The target is a zinc-ribbon 15 domain-containing protein from an unclassified Enterococcus, possibly just one domain of it. The site is a set of strands where hydrophobic side chains lie among lysines and an arginine.

Target sequence: MFKFKRIKVALGDTSIRRKCAQCKNSVTFKAHRIEKKFILFEKPLFTLNTVSYIFCPDCDLKREIAGKKLKKYLAGDICVLRL

Starting antibody Fv: VH: QVQLVQSGAEVKKPGSSVKVSCKASGGTLSNNIISWVRQAPGQGLEWMGGILPILGTANYAQKFQGRVTITADESTSTAYMELSSLRSEDTAVYYCARSRLTGDNSFDIWGQGTMVTVSS VL: DIQMTQSPSTLSASVGDRVTITCRASRDIEDELAWYQQKPGKAPKLLIYLASNLQSGVPSRFSGSGSGTEFTLTISSLQPDDFATYYCQQIFTGPPTTFGGGTKVEIK

Predicted structure:
Amino acid sequence: MFKFKRIKVALGDTSIRRKCAQCKNSVTFKAHRIEKKFILFEKPLFTLNTVSYIFCPDCDLKREIAGKKLKKYLAGDICVLRL
Amino acid sequence: QVQLVQSGAEVKKPGSSVKVSCKASGGTLSNNIISWVRQAPGQGLEWMGGILPILGTANYAQKFQGRVTITADESTSTAYMELSSLRSEDTAVYYCARSRLTGDNSFDIWGQGTMVTVSS
Amino acid sequence: DIQMTQSPSTLSASVGDRVTITCRASRDIEDELAWYQQKPGKAPKLLIYLASNLQSGVPSRFSGSGSGTEFTLTISSLQPDDFATYYCQQIFTGPPTTFGGGTKVEIK
């Protein structure tokens, strides 16, 4: 009857250029947002929750980051964040 | 933090029904999904169904459809599972577990379990 | 309809061993998999959520990996407290949910 769906929204590159602690590569970290949708009778009704991550593009090491803090690291061409 | 406390062990005859309670303390049910999982002796975990208390809507595993009823009472922060037409194969430990409505779907909090023994 | 196949069903190991447990899903479940530990007479305990995230209070010797249809739980150096049964669970789309058959980790 009720279900959930998690949707990954790509946010692109961040300004974080660091050596990844896991793979040791010097990388530009990328960001994504996960949206959890509530579905009732196969119909998506609304978004329950959002969580943002930064991650290493080479090894997928990821870390949750607050959306407000993430805005500091994103390029201005990320359309999803302009909403 | 939410804790789940279940009602005590029960011994039942075949053909009867059992109603197990699961009380949430340290929070409310409204932001949670309460699932029921059983485990027969020496066997694995089996999801029976779950309830979204804020809407009063329950989902059931197909195996238990028609025999199980899951309800919630928001005023007492308590969920219930009733299993009818009991048979010896229903002898198991019954757990309640929660997942957060605004989180991932894992079961991060479990009740202590309720042993239900069905014997003639 | 999502079936979870867990292997091995039983594993004998010594303290200090690296232990790997595998879980396979019948369809792509992205990263929507959890791992649980259960000791006799106790409720299951969440170890790993979303395939690779360590639950608060779980020792760092536990790790999870995988996505899509193949997932692993690894214990880097087995401790006496780790002899238990381990279950994977698919949580894709929420309920209904499915558990793997379990892996009992026994002392060698």

Nothing here is measured in a lab: all structures and outcomes are computed predictions. Numbering runs sequentially along each chain. Antibody residues are marked heavy or light, and unmarked residues belong to the target.

At the start, heavy CDR-H1 and CDR-H2 cover Phe2, Phe4 and Phe38, while CDR-H3 hydrogen-bonds to Lys36 and Asn49. The light chain pairs with the Phe4 backbone and forms salt bridges with Arg6 and Lys62.

## Candidate 1

The replacements are heavy I33N+T102S+N105D and light T93S. Heavy Ile33 packs on Phe2 and Phe4, heavy Thr102 and Asn105 hydrogen-bond to Asn49 and Lys36 respectively, and light Thr93 pairs backbones with Phe4.

Predicted affinity decreases, and no reliable pose emerges. A polar asparagine may suit the two phenylalanines poorly, but any of the replacements could be responsible.

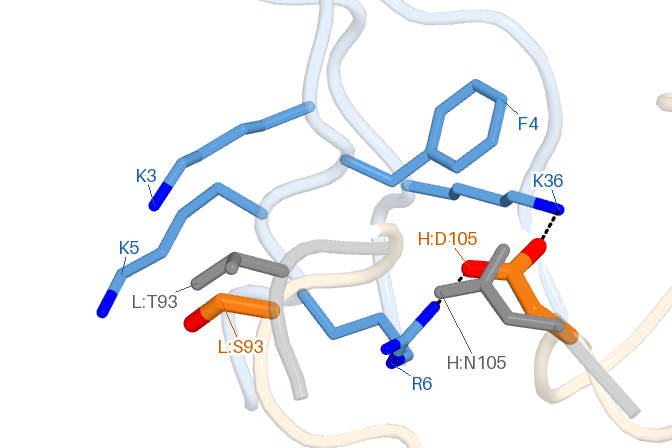
Heavy N105D and light T93S near Phe4, Arg6 and Lys36, with old side chains gray, new ones orange and target residues blue. Throughout, dashed lines are the polar contacts of just the one model drawn; only those that persist from model to model count as bonds in the text.

## Candidate 2

Heavy A58L+G103V alters an alanine that grazes Met1 and Phe2 and a glycine whose backbone bonds to Lys36.

Computed binding goes down, with the pose uncertain. Valine might crowd the loop's close approach to Lys36, though its effect cannot be separated from the leucine's.

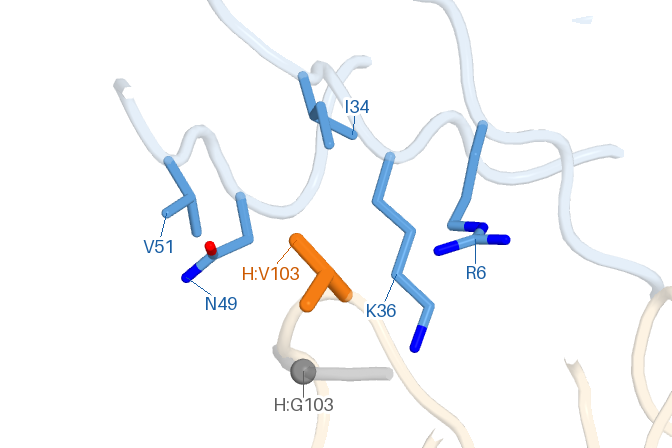
Heavy G103V with Arg6, Ile34, Lys36 and Asn49.

## Candidate 3

Heavy N59F+T102Q+D104E comes with light E30W. Heavy Asn59 bonds to the backbone of Met1 and Phe2, and heavy Thr102 contacts Asn49. Heavy Asp104 only brushes Lys36, as light Glu30 does Arg6.

The result is a predicted loss, without a dependable structure. Phenylalanine cannot make asparagine's side-chain hydrogen bonds, which is one possible cause.

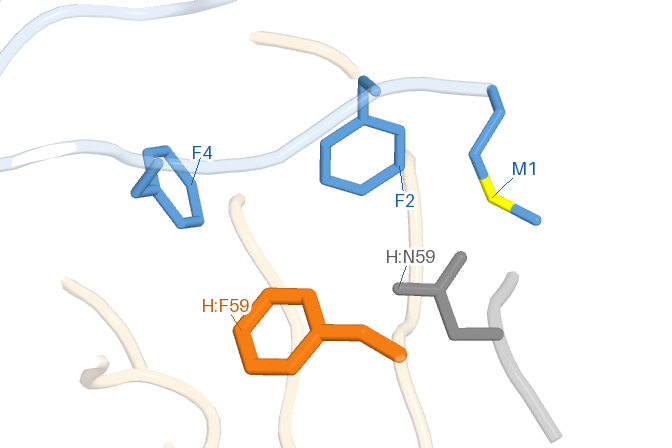
Heavy N59F with Met1, Phe2 and Phe4.

## Candidate 4

This candidate combines heavy T57L+S106N and light L50F+T93Y. Heavy Thr57 rests on Phe2, and heavy Ser106 has no consistent contact. Light Leu50 packs on Arg6, and light Thr93 pairs with Phe4.

Predicted affinity increases, and this becomes the running best. Heavy Leu57 stays on Phe2, while heavy Asn106 remains off the target. Light Phe50 spreads across Arg6, Lys8, Ile34, Tyr53 and Lys62. Light Tyr93 packs on Lys3, Lys5 and Ile39 and bonds to Glu42, and the Phe4 backbone pairing passes to light Gly94. Salt bridges also join heavy Asp104 to Arg6 and light Asp31 to Lys8. Aromatic rings lie well against long basic side chains, which may help, but the credit belongs to the set.

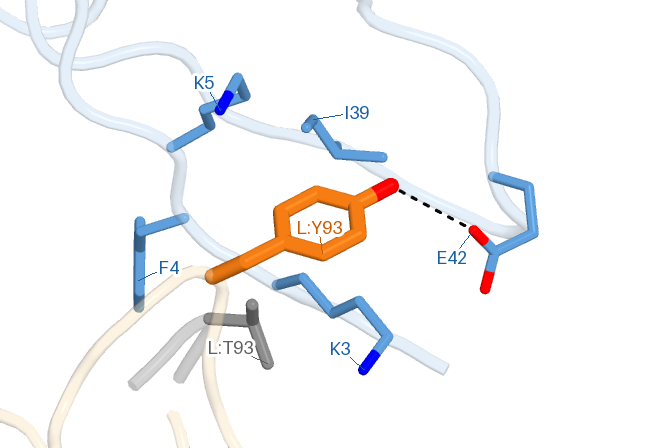
Light T93Y with Lys3, Phe4, Lys5, Ile39 and Glu42.

## Candidate 5

Heavy T28I accompanies light F50L+Y93F+P95Y. Heavy Thr28 makes no lasting contact, light Phe50 and Tyr93 hold the patches just described, and light Pro95 lies on Phe2 and Phe4.

A large predicted loss follows, and the antibody cannot be placed with confidence. Removing the ring at light 50 or the loop-shaping proline could each contribute.

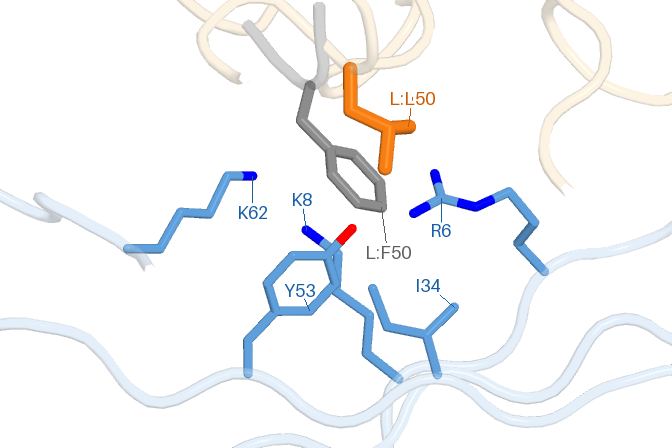
Light F50L with Arg6, Lys8, Ile34, Tyr53 and Lys62.

## Candidate 6

Light Y93A alone removes the ring that touches Lys3, Lys5, Ile39 and Glu42.

Computed binding holds about level. Alanine keeps only the Lys5 contact, so the tyrosine's wider reach appears dispensable. The running best retains tyrosine.

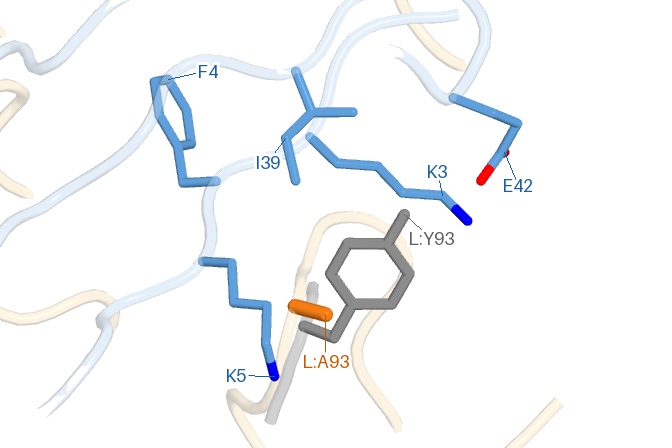
Light Y93A with Lys3, Lys5, Ile39 and Glu42.

## Candidate 7

Heavy L57F enlarges a side chain that sits on Phe2.

Predicted affinity is essentially unchanged, and leucine stays. The ring reaches Leu40 as well as Phe2, suggesting that leucine already covers what matters here.

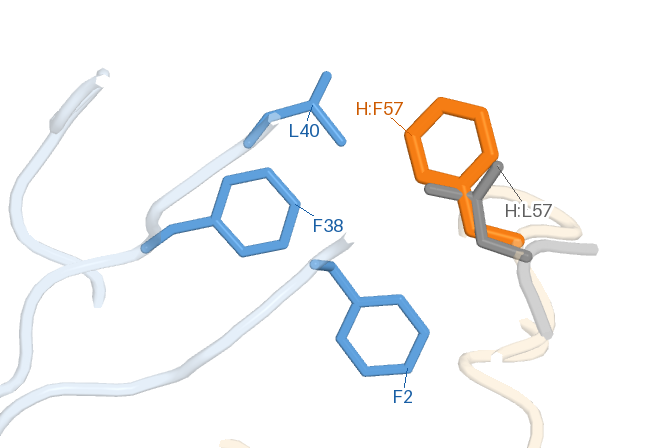
Heavy L57F with Phe2, Phe38 and Leu40.

## Candidate 8

Heavy R100S is paired with light S52N. Heavy Arg100 bonds to Lys36 through its backbone, and light Ser52 skims Asp60 and Lys62.

There is no clear predicted change, and neither replacement is kept. Heavy Ser100 preserves the backbone bond, while light Asn52 bonds to Lys62 and the Asp60 backbone. Such peripheral hydrogen bonds may do little more than replace bonds to water.

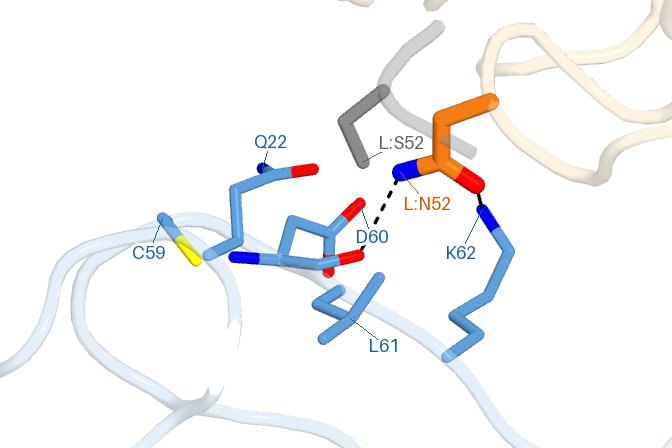
Light S52N with Asp60, Leu61 and Lys62.

## Candidate 9

Heavy L101D+T102F+G103F+D104Y rewrites the middle of CDR-H3. Heavy Leu101 packs on Phe4 and Leu48 and, like heavy Gly103, bonds to Lys36 through its backbone. Heavy Thr102 touches Asn49, and heavy Asp104 pairs with Arg6.

Computed binding goes down sharply, leaving no trustworthy pose. A charge in a hydrophobic spot, followed by three bulky rings, plausibly disrupts the loop's fit.

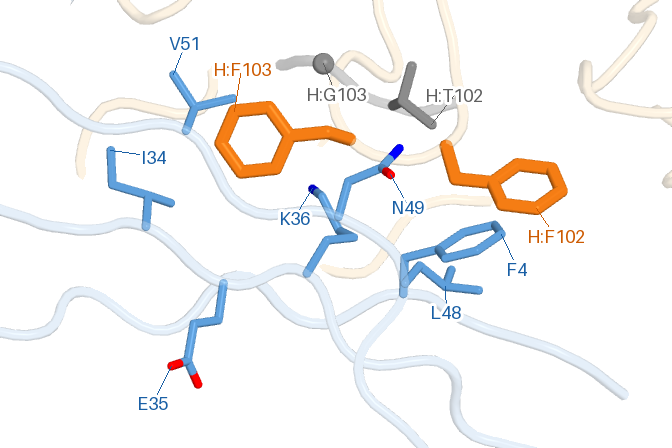
Heavy G103F+T102F with Phe4, Lys36, Leu48 and Asn49.

## Candidate 10

Heavy I33T+L101I changes two residues that pack on Phe4. Heavy Leu101 also reaches Leu48 and bonds to Lys36.

The pair gives a predicted loss. Both new residues still touch Phe4 and the Lys36 bond survives, but heavy Ile101 misses Leu48 and light Pro95 loses Phe4. The hydrophobic cluster probably loosens, through threonine's polarity, isoleucine's different branching, or both.

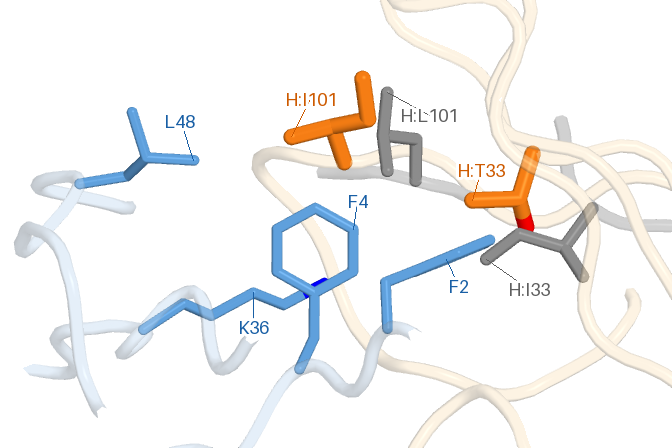
Heavy L101I+I33T with Phe2, Phe4, Lys36 and Leu48.

## Candidate 11

Heavy L55I reshapes a side chain resting on Phe38.

Predicted affinity stays about the same, so leucine remains. Isoleucine hardly reaches Phe38, and light Phe50 loses Tyr53. Neither contact seems critical.

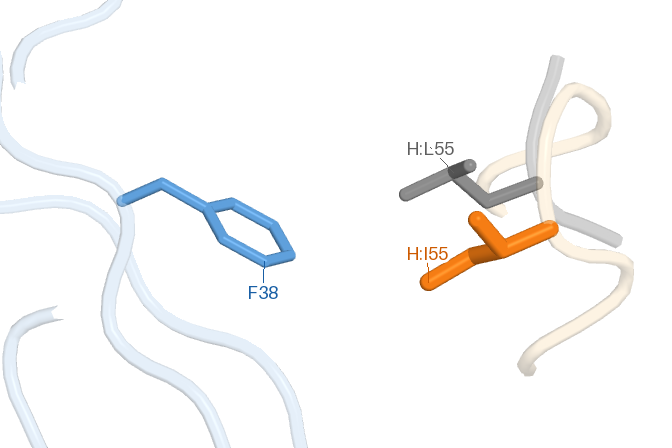
Heavy L55I with Phe38.

## Candidate 12

Light I91D puts an acid where isoleucine has no stable target contact.

Computed binding goes up, making this the running best. Light Asp91 itself only grazes Phe4. Nearby, light Glu32 gains a salt bridge to Lys5 and a bond to the Arg6 backbone, and light Phe92 packs on Lys5. Heavy Asn105 lets go of Lys36, light Phe50 of Tyr53, and light Tyr93 of Glu42. The benefit may be indirect, with added negative charge complementing the basic strand and letting its neighbors settle.

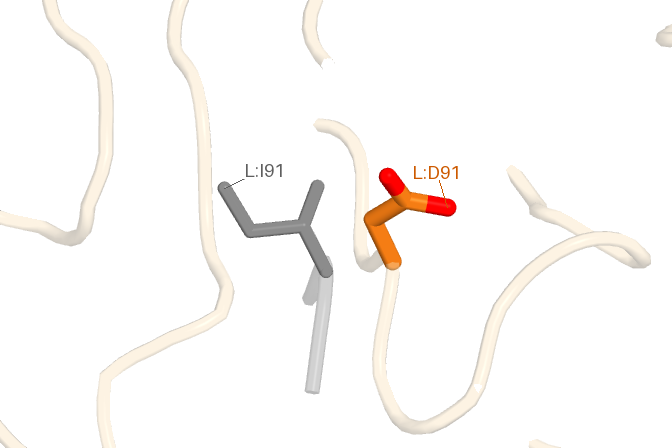
Light I91D, with no target residue close enough to be drawn.

## Candidate 13

Light G94S adds a side chain to the glycine that pairs backbones with Phe4.

Predicted affinity decreases steeply. Serine loses that pairing and barely reaches Lys3. Light Glu30 and Glu32 lose their Lys5 salt bridges, and heavy Ile33 leaves Phe2. New bonds to Arg6, Lys36 and Lys62 elsewhere do not compensate. Glycine probably permits a backbone shape or close approach that serine cannot.

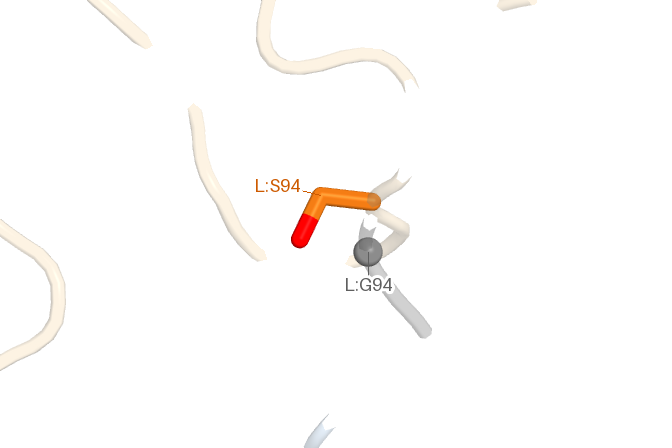
Light G94S, shown without target residues because none lies near enough.

## Candidate 14

In heavy L52I+L55Y, both old leucines touch Phe38, and heavy Leu52 also covers Phe2.

Computed binding barely moves, and the running best stands. Heavy Ile52 keeps both contacts, heavy Tyr55 adds Phe46, and heavy Thr102 gains Leu48. However, the Lys5 salt bridges and heavy Ile33's contact with Phe2 disappear, so the changes may cancel. Those same losses accompany light G94S, which points to the Phe4 backbone pairing as the likelier cause of that drop.

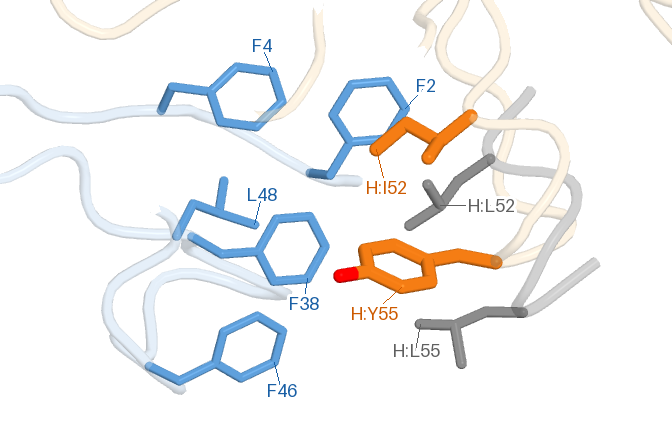
Heavy L52I+L55Y with Phe2, Phe38, Phe46 and Leu48.

## Candidate 15

The replacements are heavy I33V+D104M. Heavy Ile33 packs on Phe2 and Phe4, while heavy Asp104 now only brushes Arg6 and Lys36.

This is a predicted gain, and both are carried forward. Heavy Val33 keeps both phenylalanines. Heavy Met104 packs on Ile34, Lys36, Asn49, Thr50 and Val51, and its backbone bonds to Arg6. Heavy Thr102 regains its bond to Asn49, while heavy Leu57 loses a contact with Met1. Flexible methionine probably fills a partly hydrophobic surface that aspartate leaves uncovered, although neither replacement is tested alone.

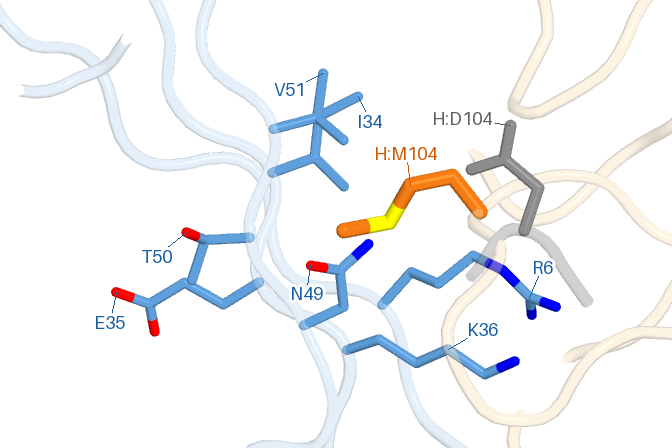
Heavy D104M with Arg6, Ile34, Lys36, Asn49, Thr50 and Val51.

## The resulting design

Candidate 15 is the overall best, carrying heavy I33V+T57L+D104M+S106N and light L50F+I91D+T93Y. Its predicted binding is far better than the start's, and its modelled interface is moderately confident.

Final sequence: VH: QVQLVQSGAEVKKPGSSVKVSCKASGGTLSNNVISWVRQAPGQGLEWMGGILPILGLANYAQKFQGRVTITADESTSTAYMELSSLRSEDTAVYYCARSRLTGMNNFDIWGQGTMVTVSS VL: DIQMTQSPSTLSASVGDRVTITCRASRDIEDELAWYQQKPGKAPKLLIYFASNLQSGVPSRFSGSGSGTEFTLTISSLQPDDFATYYCQQDFYGPPTTFGGGTKVEIK

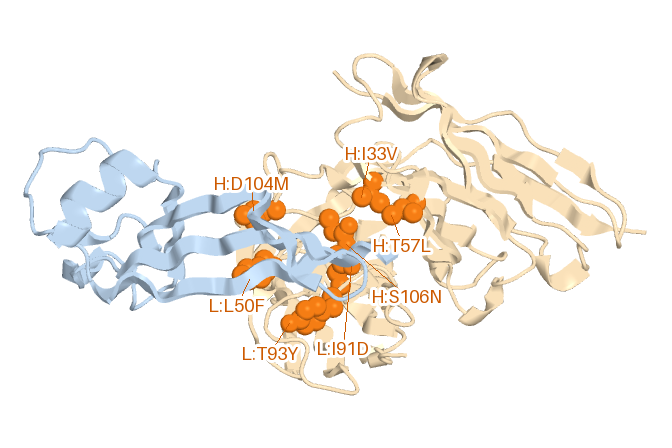
The final complex, with the target pale blue, the antibody pale orange and side chains that differ from the start as orange spheres.

## What the target wants

The predictions favor hydrophobic cover for Phe2 and Phe4, supplied by heavy Val33, Leu52, Leu57 and Leu101 and light Pro95. They also favor backbone hydrogen bonds, from light Gly94 to Phe4 and from heavy CDR-H3 to Lys36 and Asn49. Light Gly94 is the clearest residue to preserve.

The basic stretch of Lys5, Arg6 and Lys8 suits acids at light 30 to 32 and 91. The support is strongest for light Asp91, which forms a salt bridge with Arg6 in the final model. An aromatic ring at light 50 and methionine at heavy 104 also look favorable, though each arrives with other replacements.

Heavy 55 and 57 and light 93 tolerate variation, and extra contacts there bring no clear predicted gain. On the weaker evidence of combined replacements, the predictions argue against polar residues at heavy 33, charge at heavy 101, bulk at heavy 103, and giving up the backbone-binding heavy Asn59.